Antibody edits against a Sandaracinus amylolyticus immunoglobulin-like domain

The target is the bacterial spore germination immunoglobulin-like domain-containing protein of Sandaracinus amylolyticus.

Target sequence: MRGRTLLIAITCALTAAACGTTPTEMHAEGTQRVPAAKAEIDVEMEGTHRDVDVQVSDLPEPQSLGEDFSRYGVWMIPSGGAPQFVGFLRYQSDIEYGELETRAPLDPVEIVVTAERGEIGTEPSDVVVLRRRID

Starting antibody Fv, numbered sequentially along each chain: VH: QVQLQESGAEVMKPGASVKISCKATGYDDIYDYFEWVKQRPGHGLEWIGEIDTITGLTYYNEKFKGKATFTADTSSNTAYMQLSSLTSEDSAVYYCARTDEHSEYWGQGTTLTVSS VL: DIELTQSPATLSVTPGDSVSLSCRASQSVKRKLHWYQQKSHESPRLLIKYAKYLVSGIPSRFSGSGSGTDFTLSINSVETEDFGMYFCQQYHGATSTFGGGTKLEIK

Structure prediction before any mutation:
């Protein structure tokens, strides 16, 4: 039971339509490593940043992807930039579902979900679950 | 099996500070998001905030910013909440809670009494 | 700030009755709503996660439904151990809030 967001919410500017609109829904399919996985990524503009809700379904236990994997990590990769770790999915193995609420810059980034070992390094693992660019 | 053990009951004077601990045992996984919840007698539950012990990120209910401060010691799997500038309004039971992939676990509660 | 309004505040029932408890959010929390039981002098206990998913070990007489702003916890054929407080909690965004609770008591 927790939301993870690195923001002080600044409500929409002057129009009720902008403040009350549904977030933009984006979708991603799992890679060949995790072909059943499906993601919905909801993006909402918040002035100086975007609120991002990464929701992944049909997500097998990390251990099924390699004996040393224990979690799913979420990374944001700016164009031509280094990966930035933003958190782990809150994974629920009994329903094969994971989610993370976080914030993204207004500039384009790629969201990448990976299976990860216990300690987080400076780069994502080579076991990519899904990826999706947000412009 | 995960168990959360909180530090013992505290009786404090107004203006003091107190630090409540929450030690997790029975599971050594670092999937630890420690939440803190306040419950005053005759009141409902009030979310104070949480700490992600992996990233060190903290999230606070706006009402408790400046009142509560979270820290953690990952080597001992223990989370801490410090409450500052105590008033009678801070008298409550304080719970820590933690979620793993199957369930959520709660500490037994720490009763804090602030009186003159 | 997302407020959760639970109704009714108190439900008086006889064991064997079926009941529904309401939780209404001031704005959409999608399905990020959880239900807890708290018996007297005990810590809260998670019953339902993400609006409808029954937690392992919780009796099947408990169920949850809803999304967005309107949520329901249902107890089919209340048993004597079910009396106590019930809270909803939302977890949408950076912060979380609890509802004010519904007391389920014996008639």
């Amino acid at each position: 039971m927790r939301g993870r967001t690195l923001l002080i919410a600044i409500t929409c500017a002057l129009t009720a339509a902008a403040c009350g609109t549904t977030p933009t829904e984006m979708h991603a399919e799992g890679t060949q490593r995790v072909p059943a996985a499906k993601a919905e990524i909801d993006v909402e503009m918040e002035g100086t940043h975007r609120d991002v809700d990464v929701q992944v379904s049909d997500l097998p236990e990390p251990q099924s992807l390699g004996e040393d994997f224990s979690r799913y990590g979420v990374w944001m990769i700016p164009s031509g930039g280094a990966p930035q770790f933003v958190g782990f999915l809150r994974y629920q193995s009994d329903i094969e579902y994971g989610e993370l609420e976080t914030r993204a810059p207004l500039d384009p980034v790629e969201i990448v979900v990976t299976a990860e070992r216990g300690e987080i390094g400076t780069e994502p693992s080579d076991v990519v679950v899904l990826r999706r660019r947000i412009d | 099996q995960v168990q959360l053990q909180e530090s013992g009951a505290e009786v404090m004077k107004p203006g003091a500070s107190v630090k409540i601990s929450c030690k997790a045992t029975g599971y050594d996984d670092i999937y630890d998001y420690f939440e803190w919840v306040k419950q005053r007698p005759g009141h409902g539950l009030e979310w104070i905030g949480e700490i992600d012990t992996i990233t060190g990120l903290t999230y606070y209910n706006e009402k408790f910013k400046g009142k509560a401060t979270f820290t953690a010691d990952t080597s001992s799997n223990t989370a801490y909440m410090q409450l500052s500038s105590l008033t009678s309004e801070d008298s409550a039971v304080y719970y820590c809670a933690r979620t793993d992939e199957h369930s959520e676990y709660w500490g037994q509660g720490t009763t804090l009494t602030v009186s003159s | 700030d997302i407020e959760l309004t639970q109704s009714p505040a108190t439900l008086s029932v006889t064991p064997g009755d079926s009941v529904s408890l309401s939780c209404r959010a001031s704005q959409s929390v999608k399905r990020k709503l959880h239900w807890y039981q708290q018996k007297s002098h005990e810590s809260p206990r998670l019953l339902i996660k993400y609006a409808k998913y029954l937690v392992s070990g919780i009796p099947s007489r408990f169920s949850g439904s809803g999304s967005g702003t309107d949520f329901t916890l249902s107890i089919n054929s209340v048993e004597t151990e079910d009396f106590g407080m019930y809270f909803c909690q939302q977890y949408h965004g950076a912060t979380s809030t609890f509802g004010g609770g519904t007391k389920l008591e014996i008639k």

All structures and binding outcomes here are computed predictions, and none has been measured experimentally.

The first step, heavy Y33H+E50D+Y59E+T99V, should bind far less tightly than the starting design, which remains the baseline. Heavy E50 originally forms a salt bridge with target R90, which a shorter aspartate might struggle to reach. The variant cannot be placed reliably, however, so its contacts offer no explanation.

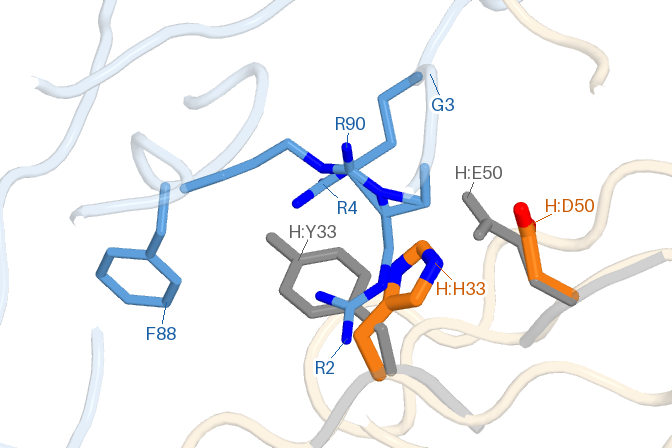
Heavy Y33H+E50D overlaid on the earlier pose near target F88 and R90, with old side chains gray, new ones orange and target residues blue. In every panel, a dashed line is a polar contact in that particular model; some don't hold up in repeat predictions, and the text doesn't count them.

Heavy E101P + light A94F holds a large predicted advantage over the baseline and replaces it. In CDR-L3, light A94 has no steady contact, whereas F94 lies against target D51, E101, T102 and R103. As the pose shifts, heavy P101 trades a backbone hydrogen bond with target S93 for packing against Q92. The added aromatic surface plausibly helps, though neither edit is tested alone.

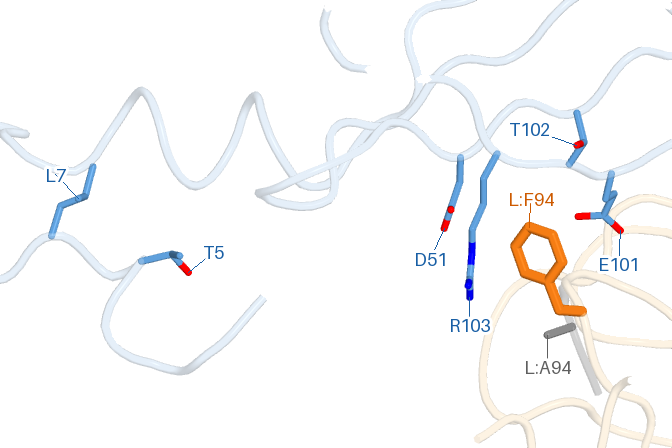
Light A94F with target D51, E101, T102 and R103.

Under heavy D29T + light K30N, the interface is expected to weaken. Neutral light N30 gives up the lysine's salt bridges to target D42 and D53 and only grazes Q55. Heavy T29 loses a marginal contact, and nearby heavy D32 loses its bridge to target R71. Reduced charge pairing is the likely cost, and the baseline stands.

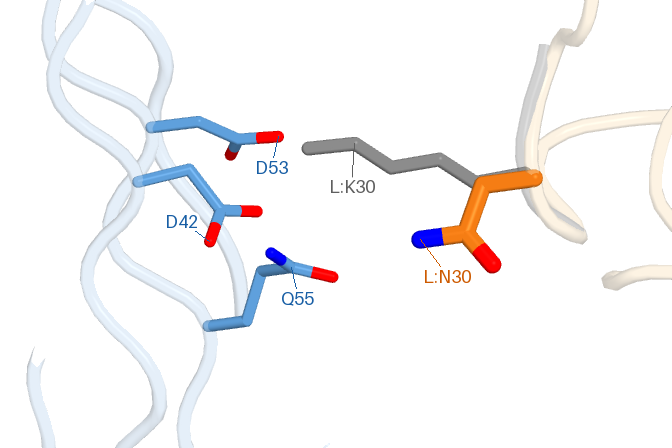
Light K30N with target D42, D53 and Q55.

Heavy Y33G + light K30R+Y91V appears to impair predicted binding and is dropped. Light R30 preserves the bridges to target D42 and D53, which points suspicion at the contacts around target R90. Both tyrosines pack against that arginine, but heavy G33 makes no steady contact and light V91 offers only a backbone hydrogen bond. The shifted pose also breaks its bridge with heavy E50.

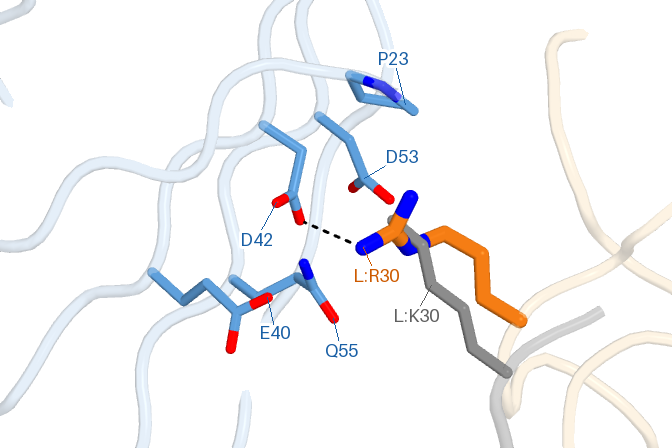
Light K30R with target E40, D42, D53 and Q55.

The heavy Y33Q + light K30R+Y50K+G93H variant should bind less tightly than the baseline, which is retained. Heavy Q33 still engages target R90, and light H93 adds a hydrogen bond to target D51. However, light Y50 in CDR-L2 spans target Q92, I95, Y97 and E99, while K50 keeps only Y97. In the altered pose, light K32 also loses target E99 and light R30 misses D53. These losses may outweigh the gains.

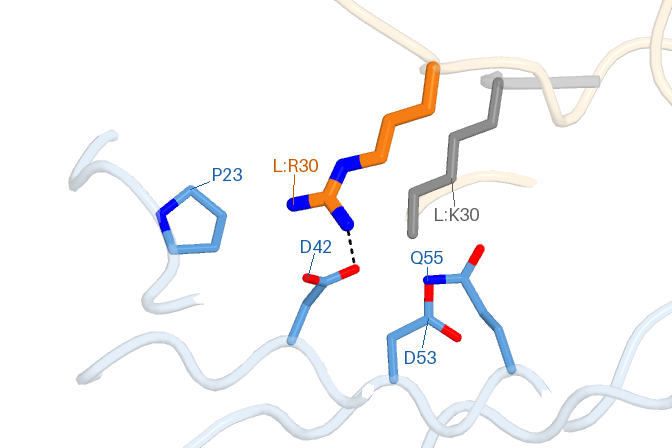
Light K30R with target P23, D42, D53 and Q55.

Light K32R has the advantage over the baseline in predicted binding and is carried forward. This CDR-L1 position keeps its salt bridges to target D53, E99 and E101, while adding packing against E101. Arginine's broad guanidinium group probably fills this acidic cluster better than lysine's compact amine.

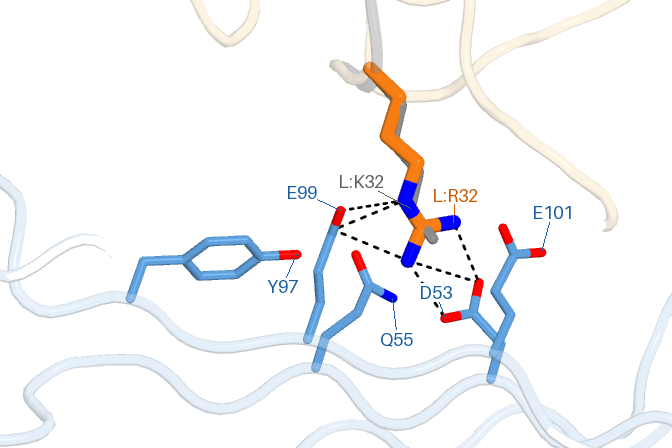
Light K32R with target D53, Q55, Y97, E99 and E101.

With heavy D32Q + light F94W, the modelled interface becomes weaker, so neither edit is kept. Heavy position 32 goes from no steady contact to merely brushing target R71. Light W94 retains target T102 and R103 but loses D51 and E101 as the pose moves, suggesting that the larger ring fits less well.

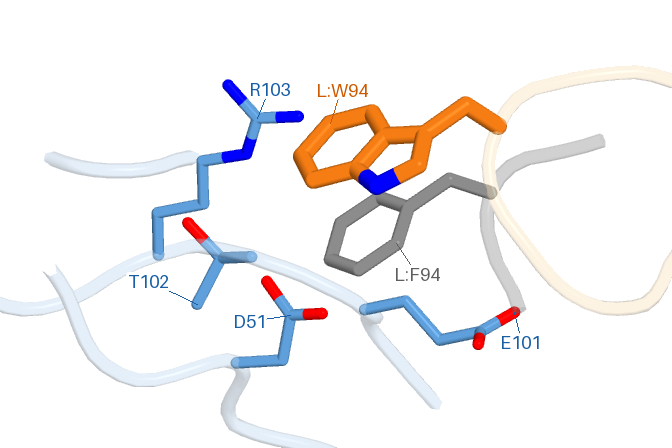
Light F94W with target D51, E101, T102 and R103.

Heavy Y31Q+T99G+P101A + light G93R appears to have little effect on predicted binding, and the baseline stays. The pose changes: heavy Q31 packs against target F88, and heavy D100 and H102 reach target R90. Meanwhile, light R93 exchanges a backbone hydrogen bond to target E101 for contact with P23, and light K30 swaps target D53 for E40. Gains and losses seem to cancel.

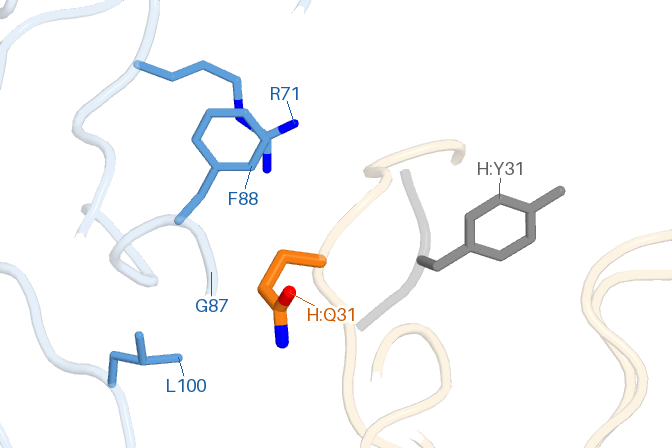
Heavy Y31Q, with the old binder overlaid on the new pose, near target R71, G87, F88 and L100.

The heavy Y31L + light R31N+G93N variant should bind more tightly and becomes the baseline. Neither new residue at position 31 contacts the target steadily, and light N93 simply keeps the backbone hydrogen bond to target E101. Any benefit may be indirect: a shifted pose brings heavy D29, D32 and T55 against target R71, F88 and V86, respectively, although light R32 and F94 lose some packing.

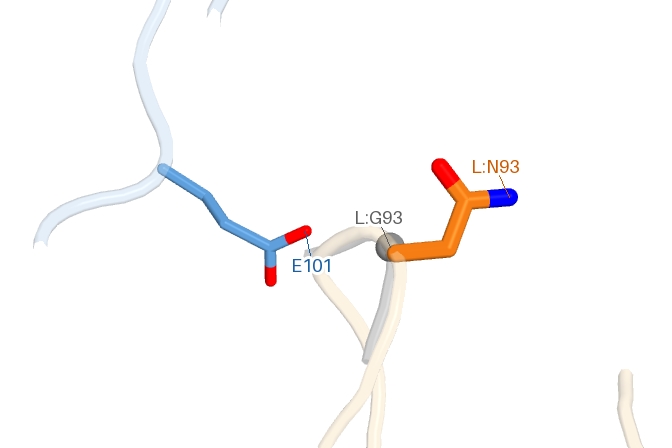
Light G93N with target E101.

For heavy D100Y + light R32F, the prediction favors the baseline by a wide margin. Light F32 rests against target D53 and E99 but cannot reproduce arginine's salt bridges to them or to E101. Heavy Y100 replaces a hydrogen bond to target Q92 with packing on R90, and the pose shifts. Leaving the acidic cluster without its cation is probably the main penalty.

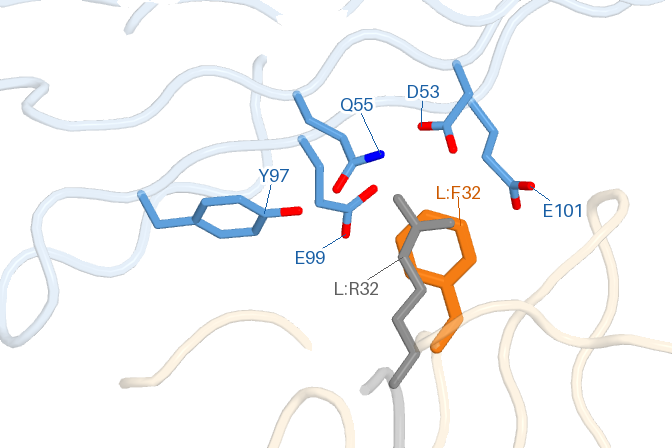
Light R32F with target D53, Q55, Y97, E99 and E101.

Under heavy Y33R+E50L+I54A+Y59P, the interface is predicted to become much weaker, and the edits are discarded. None of the new residues holds a steady contact. Target R90 loses the ring of heavy Y33 and the charge of heavy E50, while the target F85, V86 and G87 strand loses heavy I54 in CDR-H2. Heavy D100 and H102 reach target R90 in the rearranged pose, apparently without compensating.

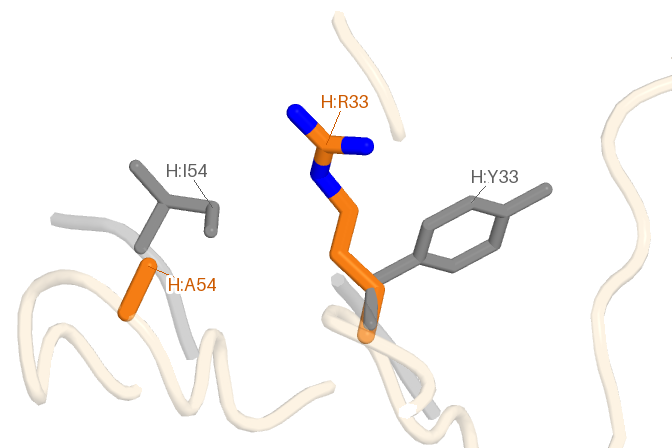
Heavy I54A+Y33R, with the old binder overlaid on the new pose and no target residue close enough to draw.

Heavy F34A+D52L + light L54R+Y91S appears to improve computed binding and becomes the baseline. Heavy position 34 and light position 54 have no steady contact before or after, heavy L52 only skims the target, and light S91 forfeits a hydrogen bond to target R90. Elsewhere, heavy L57 takes over packing on target T102 from light F94, which gains target V52. This redistribution may help, but the contacts single out no edit.

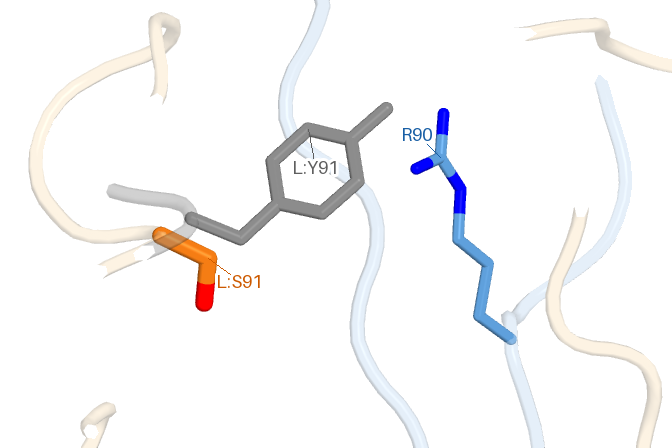
Light Y91S with target R90.

The heavy L57K variant should bind less tightly than the baseline and is set aside. In CDR-H2, heavy L57 packs against target T102 and R103, whereas lysine puts a positive charge beside R103. Lost packing and repulsion are the likely causes, although contacts around target R71 also rearrange.

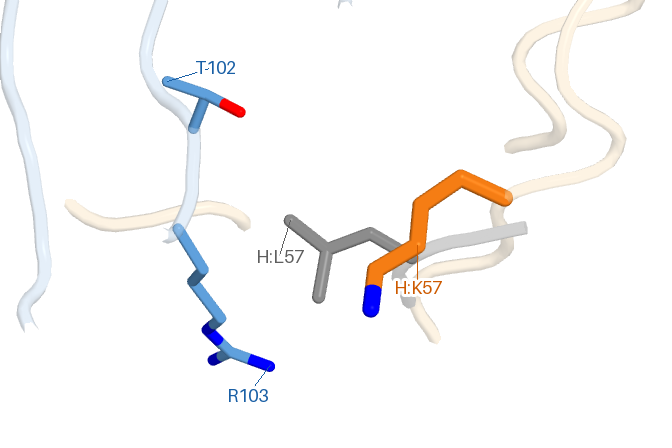
Heavy L57K with target T102 and R103.

Against heavy Y33W+E50W+Y59D+R98D, the predicted advantage lies with the baseline. Heavy W33 still packs on target R90, and heavy D98 removes a like-charge approach to target R71. Heavy W50, however, abandons the R90 salt bridge to lie against target E101, and the shifted pose loses heavy-chain contacts with target R71 and F85. These losses plausibly dominate.

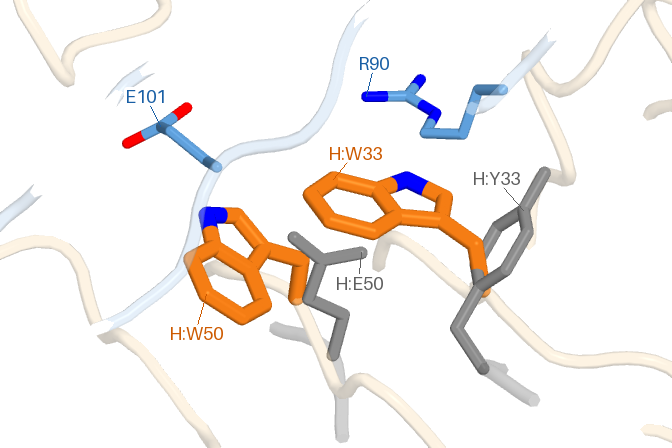
Heavy Y33W+E50W with target R90 and E101.

The best design therefore carries heavy Y31L+F34A+D52L+E101P and light R31N+K32R+L54R+Y91S+G93N+A94F. It has a confidently modelled interface and is predicted to bind far better than the start.

Final sequence: VH: QVQLQESGAEVMKPGASVKISCKATGYDDILDYAEWVKQRPGHGLEWIGEILTITGLTYYNEKFKGKATFTADTSSNTAYMQLSSLTSEDSAVYYCARTDPHSEYWGQGTTLTVSS VL: DIELTQSPATLSVTPGDSVSLSCRASQSVKNRLHWYQQKSHESPRLLIKYAKYRVSGIPSRFSGSGSGTDFTLSINSVETEDFGMYFCQQSHNFTSTFGGGTKLEIK

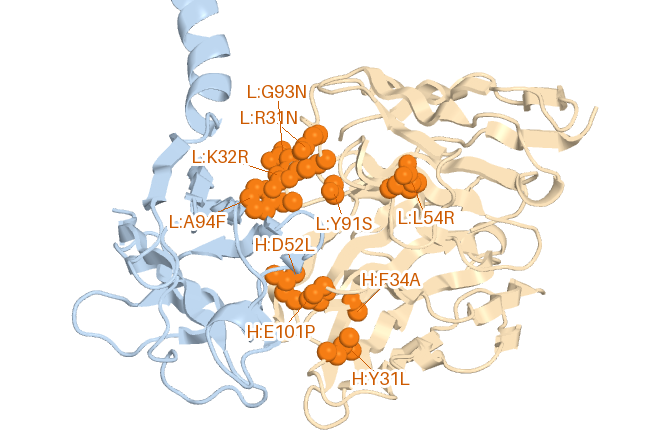
The final complex, with the target pale blue, the binder pale orange and side chains that differ from the start as orange spheres.

The predictions favor a binder that matches this target's charges and packs closely beside them. The clearest preferences, from single edits, are arginine over lysine at light 32, facing target D53, E99 and E101, and leucine over lysine at heavy 57, facing target T102 and R103.

Combined edits give more tentative support to a cation at light 30 near target E40, D42 and D53, tyrosine at light 50 across target Q92, I95, Y97 and E99, and phenylalanine at light 94 by target D51 and E101. On the heavy chain, they favor Y33 and E50 around target R90, and hydrophobic I54 along target F85 to G87. The predictions discourage neutralizing the charged partners, stripping away this packing, enlarging light 94 to tryptophan, or placing a positive charge at heavy 57 beside target R103.